# Designing a minibinder against a Bacillota glucokinase

The target is glucokinase from Bacillota: MVRIGVDIGGTKILGVAADEHGTVLSRVSTDTFLDKGSDAVMTSLLDLIRQLLICRDVEAIGIGSAGRIDVKKGIVHYATPNVPGWSGVQLLERVEEAFGVPVFVDNDVKAAAAGEALFGAGKDFRSFMMLTLGTGLGGAVVENGKLMRGSHFSAGEVGHMILYPGGHPCNCGQNGCLEQYVSGTALVNTYNRSDSSVVCRDGEHFFQLVKDGDDVALDTLERFVDDLAVALVTLTHVVDPEAFVVGGGLLETSEFWWERLCERYEEMANPAVLPLRLVPARLGSEAGAVGAAWLK

The starting minibinder is: MRDRWSVVRTDRKGRRIRVASMPAAPGGSNVSEARALYRAVVDAARDDDEYALIRYNAYTGERTRLSPEELRRR

All structures and outcomes here are computational predictions, and none has been tested experimentally.

## 1. What does p.Tyr56Arg do?

This design is predicted to bind more tightly than the start. Tyr56, on the binder's third strand, rests against the target's Asp219. Arginine keeps that contact and adds salt bridges to Asp219 and Glu222, so its positive charge probably suits this acidic stretch of target helix. This becomes the working design.

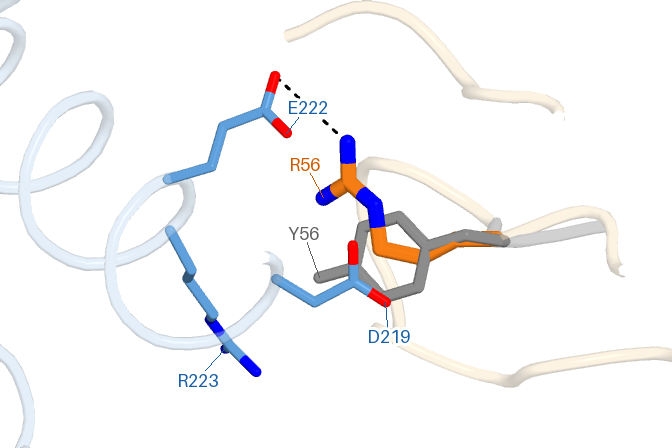
The p.Tyr56Arg change, with the old side chain gray, the new one orange and target residues Asp219, Glu222 and Arg223 blue. Here and below, any dashes link polar atoms that lie close in one sampled model; a bond that most other predictions lack is treated as absent in the text.

## 2. How do p.Arg16Asp, p.Arg18Gln and p.Tyr59Phe fare together?

The combination underperforms badly in silico and is dropped. On the binder's second strand, Arg16 normally pairs with the target's Asp195, and Arg18 with Asp215 and Asp219, while loop residue Tyr59 only grazes the target. The altered binder cannot be placed reliably. Losing those charge pairs is a likely cause, though the changes are not separated here.

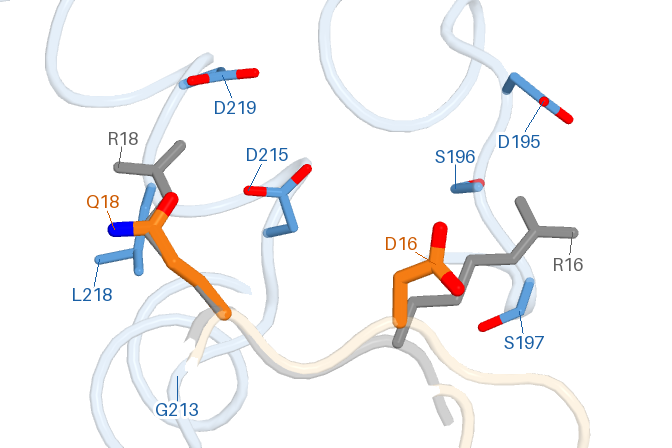
The p.Arg16Asp and p.Arg18Gln changes overlaid on the earlier pose, near target residues Asp195, Asp215 and Asp219.

## 3. What happens with p.Ala58Gly?

The design is predicted to bind better, and the change is kept. Neither residue makes a lasting contact with the target from this binder loop, so the contacts do not explain the gain. Glycine may let the loop bend more comfortably.

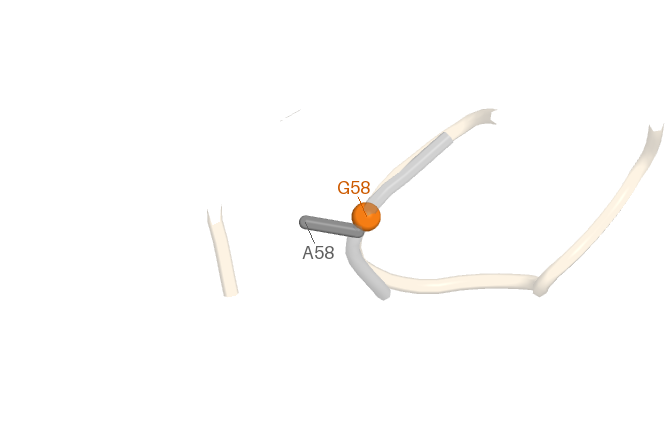
The p.Ala58Gly change, with no target residue near enough to draw.

## 4. What is the effect of p.Met1Asn?

Predicted binding is weaker, so Met1 stays. At the binder's N-terminus, methionine lies against the target's Asp226 and hydrogen bonds to it through the backbone. Asparagine holds no steady contact, perhaps because it is too short to pack there. The binder's Arg2 also ends up near the like-charged target Arg264.

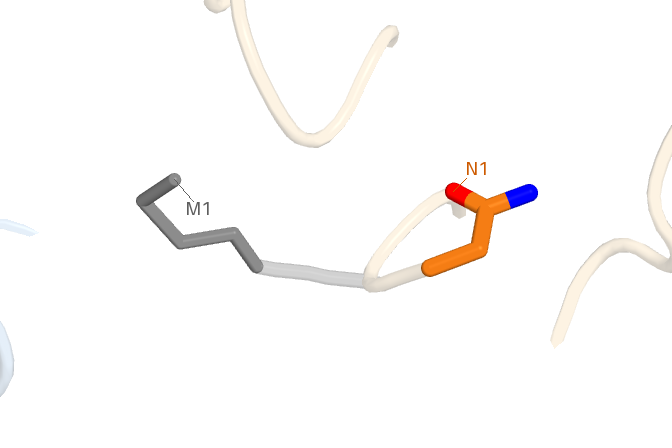
The p.Met1Asn change, with the old binder overlaid on the new pose and no target residue near enough to draw.

## 5. How does p.Ile17Arg compare?

It underperforms the working design in silico and is set aside. Both residues touch the target's Gly213 from the second strand, and arginine adds a hydrogen bond to the backbone of target Asp212. Its binder neighbours rearrange, however: Arg16 trades its salt bridge with target Asp195 for one with Asp215, and Arg18 gains a bridge to Glu222 but loses its side-chain bond to the Asp215 backbone. Binder Met1 also stops packing against Asp226. These losses seem to outweigh the gains.

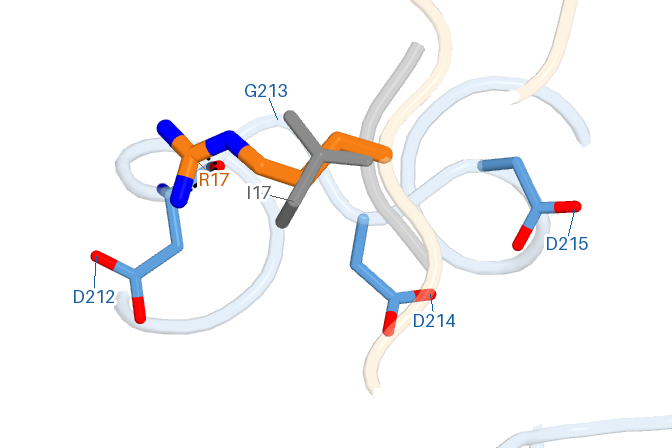
The p.Ile17Arg change beside target residues Asp212, Gly213, Asp214 and Asp215.

## 6. What follows from p.Arg63Glu?

The design is predicted to bind far more weakly. Arg63, on the binder's fourth strand, forms salt bridges with the target's Asp215 and Asp219. With glutamate, no dependable binding arrangement emerges, presumably because attraction has turned into repulsion. Arg63 stays.

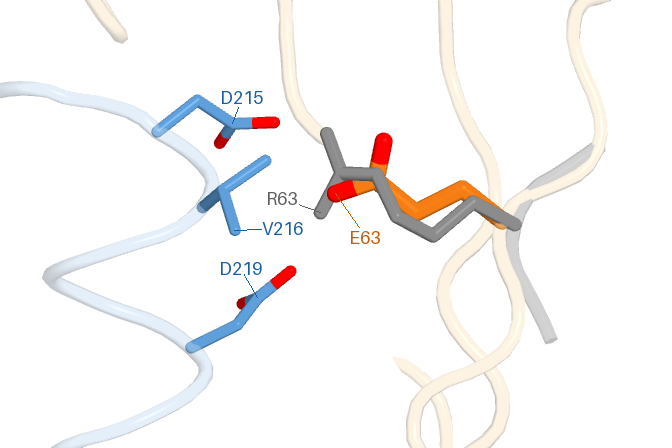
The p.Arg63Glu change overlaid on the earlier pose, with target residues Asp215, Val216 and Asp219.

## 7. What does p.Arg16Met do?

Predicted binding is much worse, and the change is discarded. The binder's Arg16 engages both the charge and the backbone of target Asp195, leans on Ser197 and shares a backbone hydrogen bond with Asp215. With methionine, the binder's placement becomes uncertain. A long side chain apparently is not enough without arginine's charged, hydrogen-bonding tip.

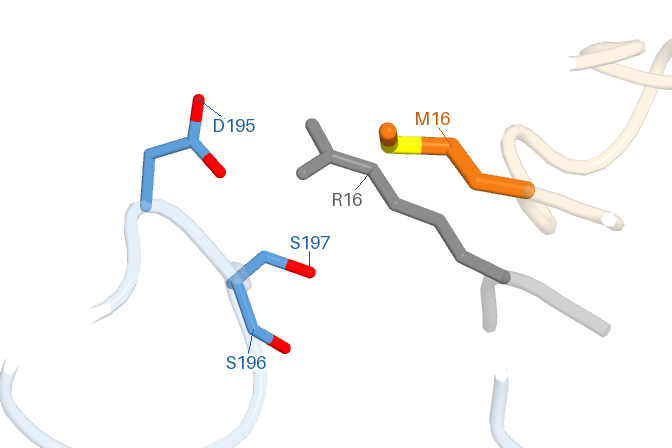
The p.Arg16Met change beside target residues Asp195, Ser196 and Ser197.

## 8. How does p.Thr60Asp fare?

It performs about the same as the working design in silico. Threonine and aspartate both merely brush the target's Arg223 from this binder loop, and the new negative charge forms no salt bridge. Thr60 is retained.

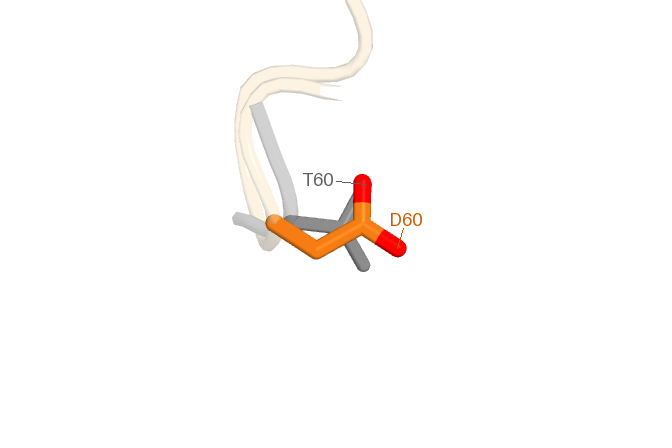
The p.Thr60Asp change, with no target residue near enough to draw.

## 9. What happens with p.Ser6Arg?

This design underperforms by a wide margin in silico and is dropped. Ser6, on the binder's first strand, hardly reaches the target's Asp215. Arginine forms a salt bridge with target Asp219, and binder Arg15 gains one with Asp212, but binder Arg4 and Arg56 both lose target Glu222. Other arginines already surround Asp219, so the newcomer may crowd an established network.

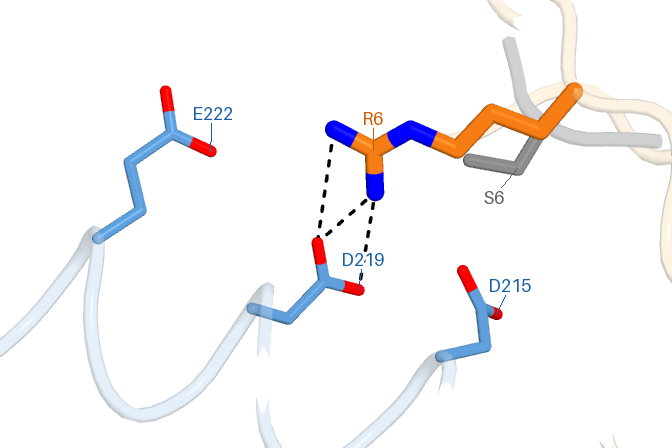
The p.Ser6Arg change with target residues Asp215, Asp219 and Glu222.

## 10. What is the effect of p.Met1Tyr?

The design is predicted to bind more tightly and becomes the working design. Where methionine contacts only the target's Asp226, tyrosine lies against Arg223, Asp226 and Val230 and hydrogen bonds to Tyr164 and Asp227. A broad ring with a polar tip seems well matched to this mixed surface. Elsewhere, binder Tyr59 settles against target Tyr164, and binder Arg2 pairs with target Glu267, although close to the like-charged Arg264.

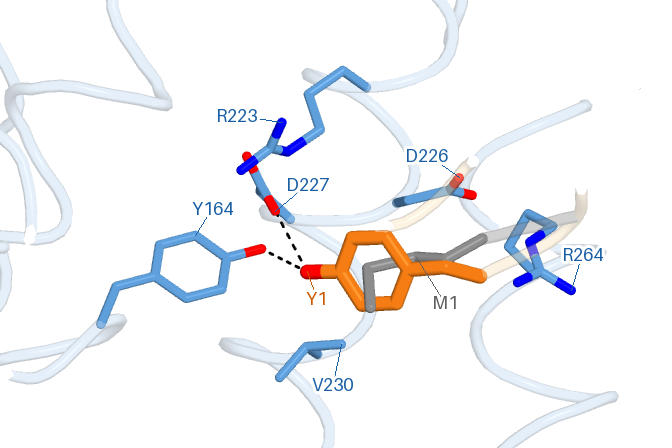
The p.Met1Tyr change among target residues Tyr164, Arg223, Asp226, Asp227 and Val230.

## 11. How do p.Arg16Met, p.Arg56Leu and p.Arg63Asn fare together?

The result is predicted to bind far worse and is not kept. These binder arginines supply salt bridges to the target's Asp195, Asp215, Asp219 and Glu222, and with neutral replacements the binder finds no convincing position. Lost charge pairing is the probable reason. Since p.Arg16Met is very damaging alone, the share of the other changes is unclear.

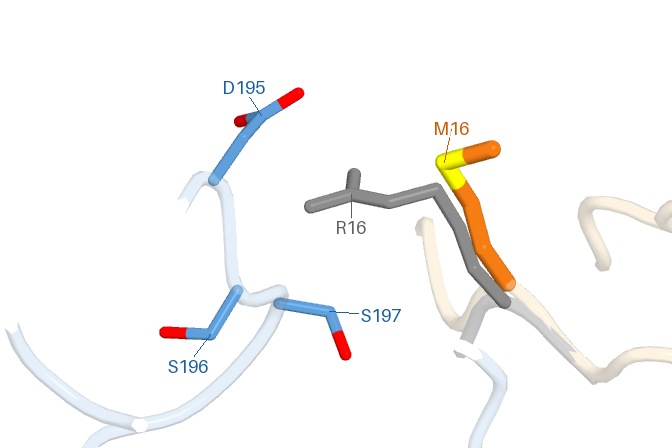
The p.Arg16Met change overlaid on the earlier pose, with target residues Asp195, Ser196 and Ser197.

## 12. How does p.Tyr59Trp compare?

Predicted binding is essentially unchanged, so the working design keeps Tyr59. Tryptophan preserves this loop position's backbone hydrogen bond to the target's Arg223 but gives up the packing against target Tyr164. That ring contact appears to matter little here.

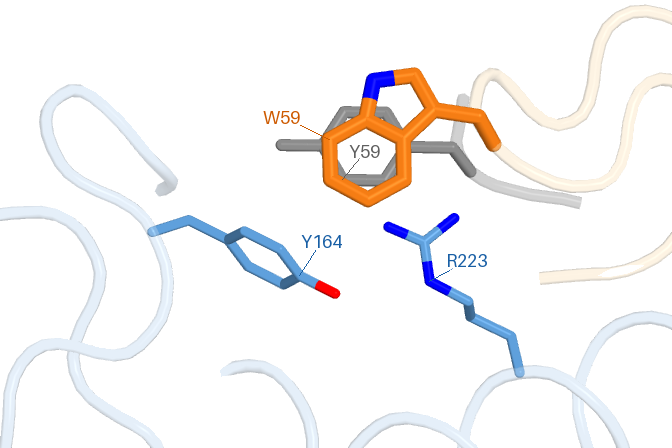
The p.Tyr59Trp change near target residues Tyr164 and Arg223.

## 13. What follows from p.Arg2Tyr, p.Asn57Asp and p.Tyr59Trp?

Together they outperform the working design in silico, and all are carried forward. In the binder's N-terminal loop, Arg2 pairs with target Glu267 but sits near the positive Arg264. Tyrosine hydrogen bonds to both and rests against Arg264. Binder position 57, on the third strand, has no stable target contact before or after, while Trp59 this time keeps the contacts with both target Tyr164 and Arg223. Relief of repulsion at position 2 is a plausible explanation, but this design cannot assign the credit.

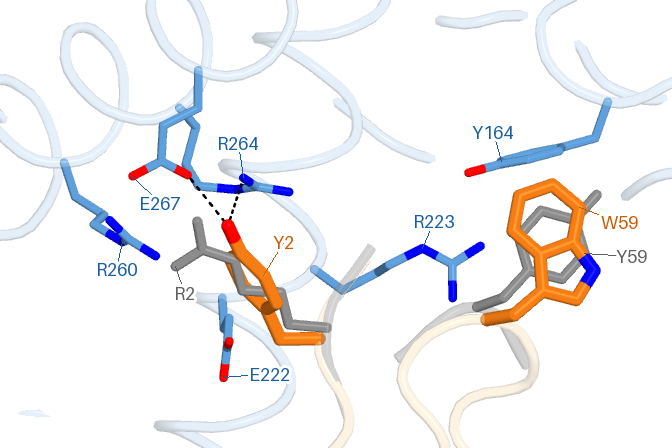
The p.Arg2Tyr and p.Tyr59Trp changes with target residues Tyr164, Arg223, Arg264 and Glu267.

## 14. What does p.Tyr2Trp do?

The design is predicted to bind more weakly, so Tyr2 stays. Tryptophan still lies against the target's Arg264, but the hydrogen bonds to Arg264 and Glu267 disappear. This suggests that tyrosine's hydroxyl contributes something a larger ring cannot replace.

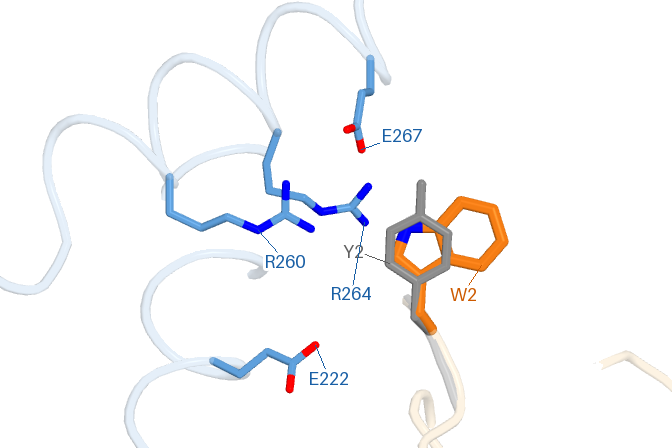
The p.Tyr2Trp change near target residues Glu222, Arg260, Arg264 and Glu267.

## 15. What happens with p.Tyr2Arg, p.Ile17Val and p.Trp59Arg?

This set underperforms in silico and is left behind. Binder Arg2 regains its salt bridge to target Glu267, but faces the positive Arg260 and Arg264. Val17 touches target Gly213 just as isoleucine does. Arg59 loses the packing against target Tyr164 and the backbone bond to Arg223, which it now only skims. Either new arginine could be responsible, as both sit near positive target residues.

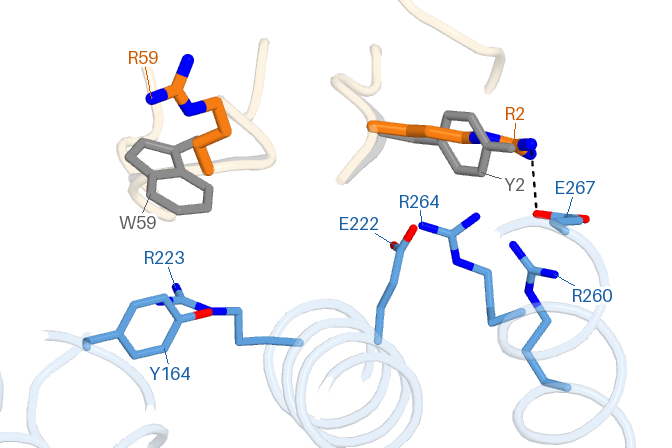
The p.Tyr2Arg and p.Trp59Arg changes with target residues Tyr164, Arg223, Arg260, Arg264 and Glu267.

## 16. How do p.Tyr1Met, p.Tyr2Arg and p.Ile54Tyr compare?

Predicted binding is far weaker, and the working design stands. Binder Met1 touches target Glu222, Arg223 and Asp226 but lacks tyrosine's hydrogen bonds to Tyr164 and Asp227. Arg2 lets go of target Arg264 and Glu267 and scarcely reaches Glu222. On the third strand, Tyr54 loses isoleucine's faint contact with target Asp215. Removing both N-terminal tyrosines probably matters most, though an effect of Tyr54 cannot be excluded.

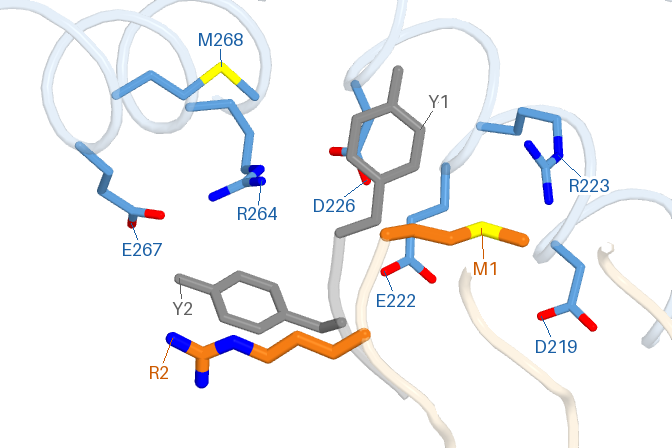
The p.Tyr1Met and p.Tyr2Arg changes with target residues Glu222, Arg223, Asp226, Arg264 and Glu267.

## What does this target want from a binder?

Design 13 is the best overall, with a confidently modelled interface and far better predicted binding than the start. It carries p.Met1Tyr, p.Arg2Tyr, p.Tyr56Arg, p.Asn57Asp, p.Ala58Gly and p.Tyr59Trp.

Its sequence is: YYDRWSVVRTDRKGRRIRVASMPAAPGGSNVSEARALYRAVVDAARDDDEYALIRRDGWTGERTRLSPEELRRR

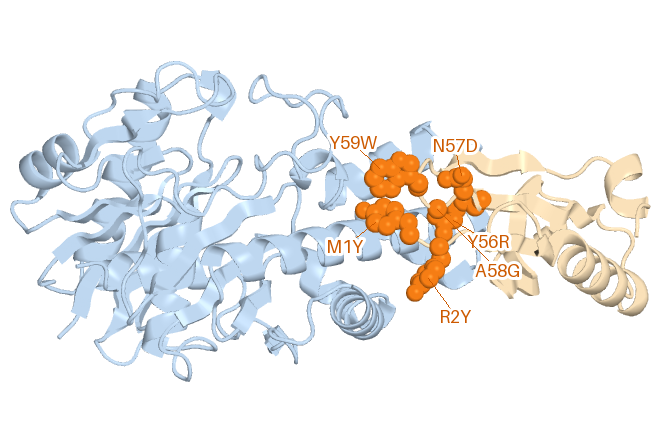
The final complex, with the target pale blue, the binder pale orange and side chains that differ from the start as orange spheres.

The predictions favor arginines at binder positions 4, 16, 18, 56 and 63, facing the acidic patch formed by the target's Asp195, Asp215, Asp219 and Glu222. Binder Val8 and Ile17 add packing, and the second strand's backbone hydrogen bonds to target Gly213 and Asp215.

Where the target mixes positive and negative charges, around Arg223, Asp227, Arg264 and Glu267, they favor tyrosines at binder positions 1 and 2, which can both pack and hydrogen bond. In the binder's loop, glycine is preferred to alanine at 58, either tyrosine or tryptophan serves at 59, and position 60 tolerates aspartate.

The predictions argue against neutralizing or reversing the central arginines, and against giving up the N-terminal tyrosines. They also discourage adding positive charge indiscriminately: arginine at 6 or 17 makes new contacts, but disturbs existing ones and weakens predicted binding.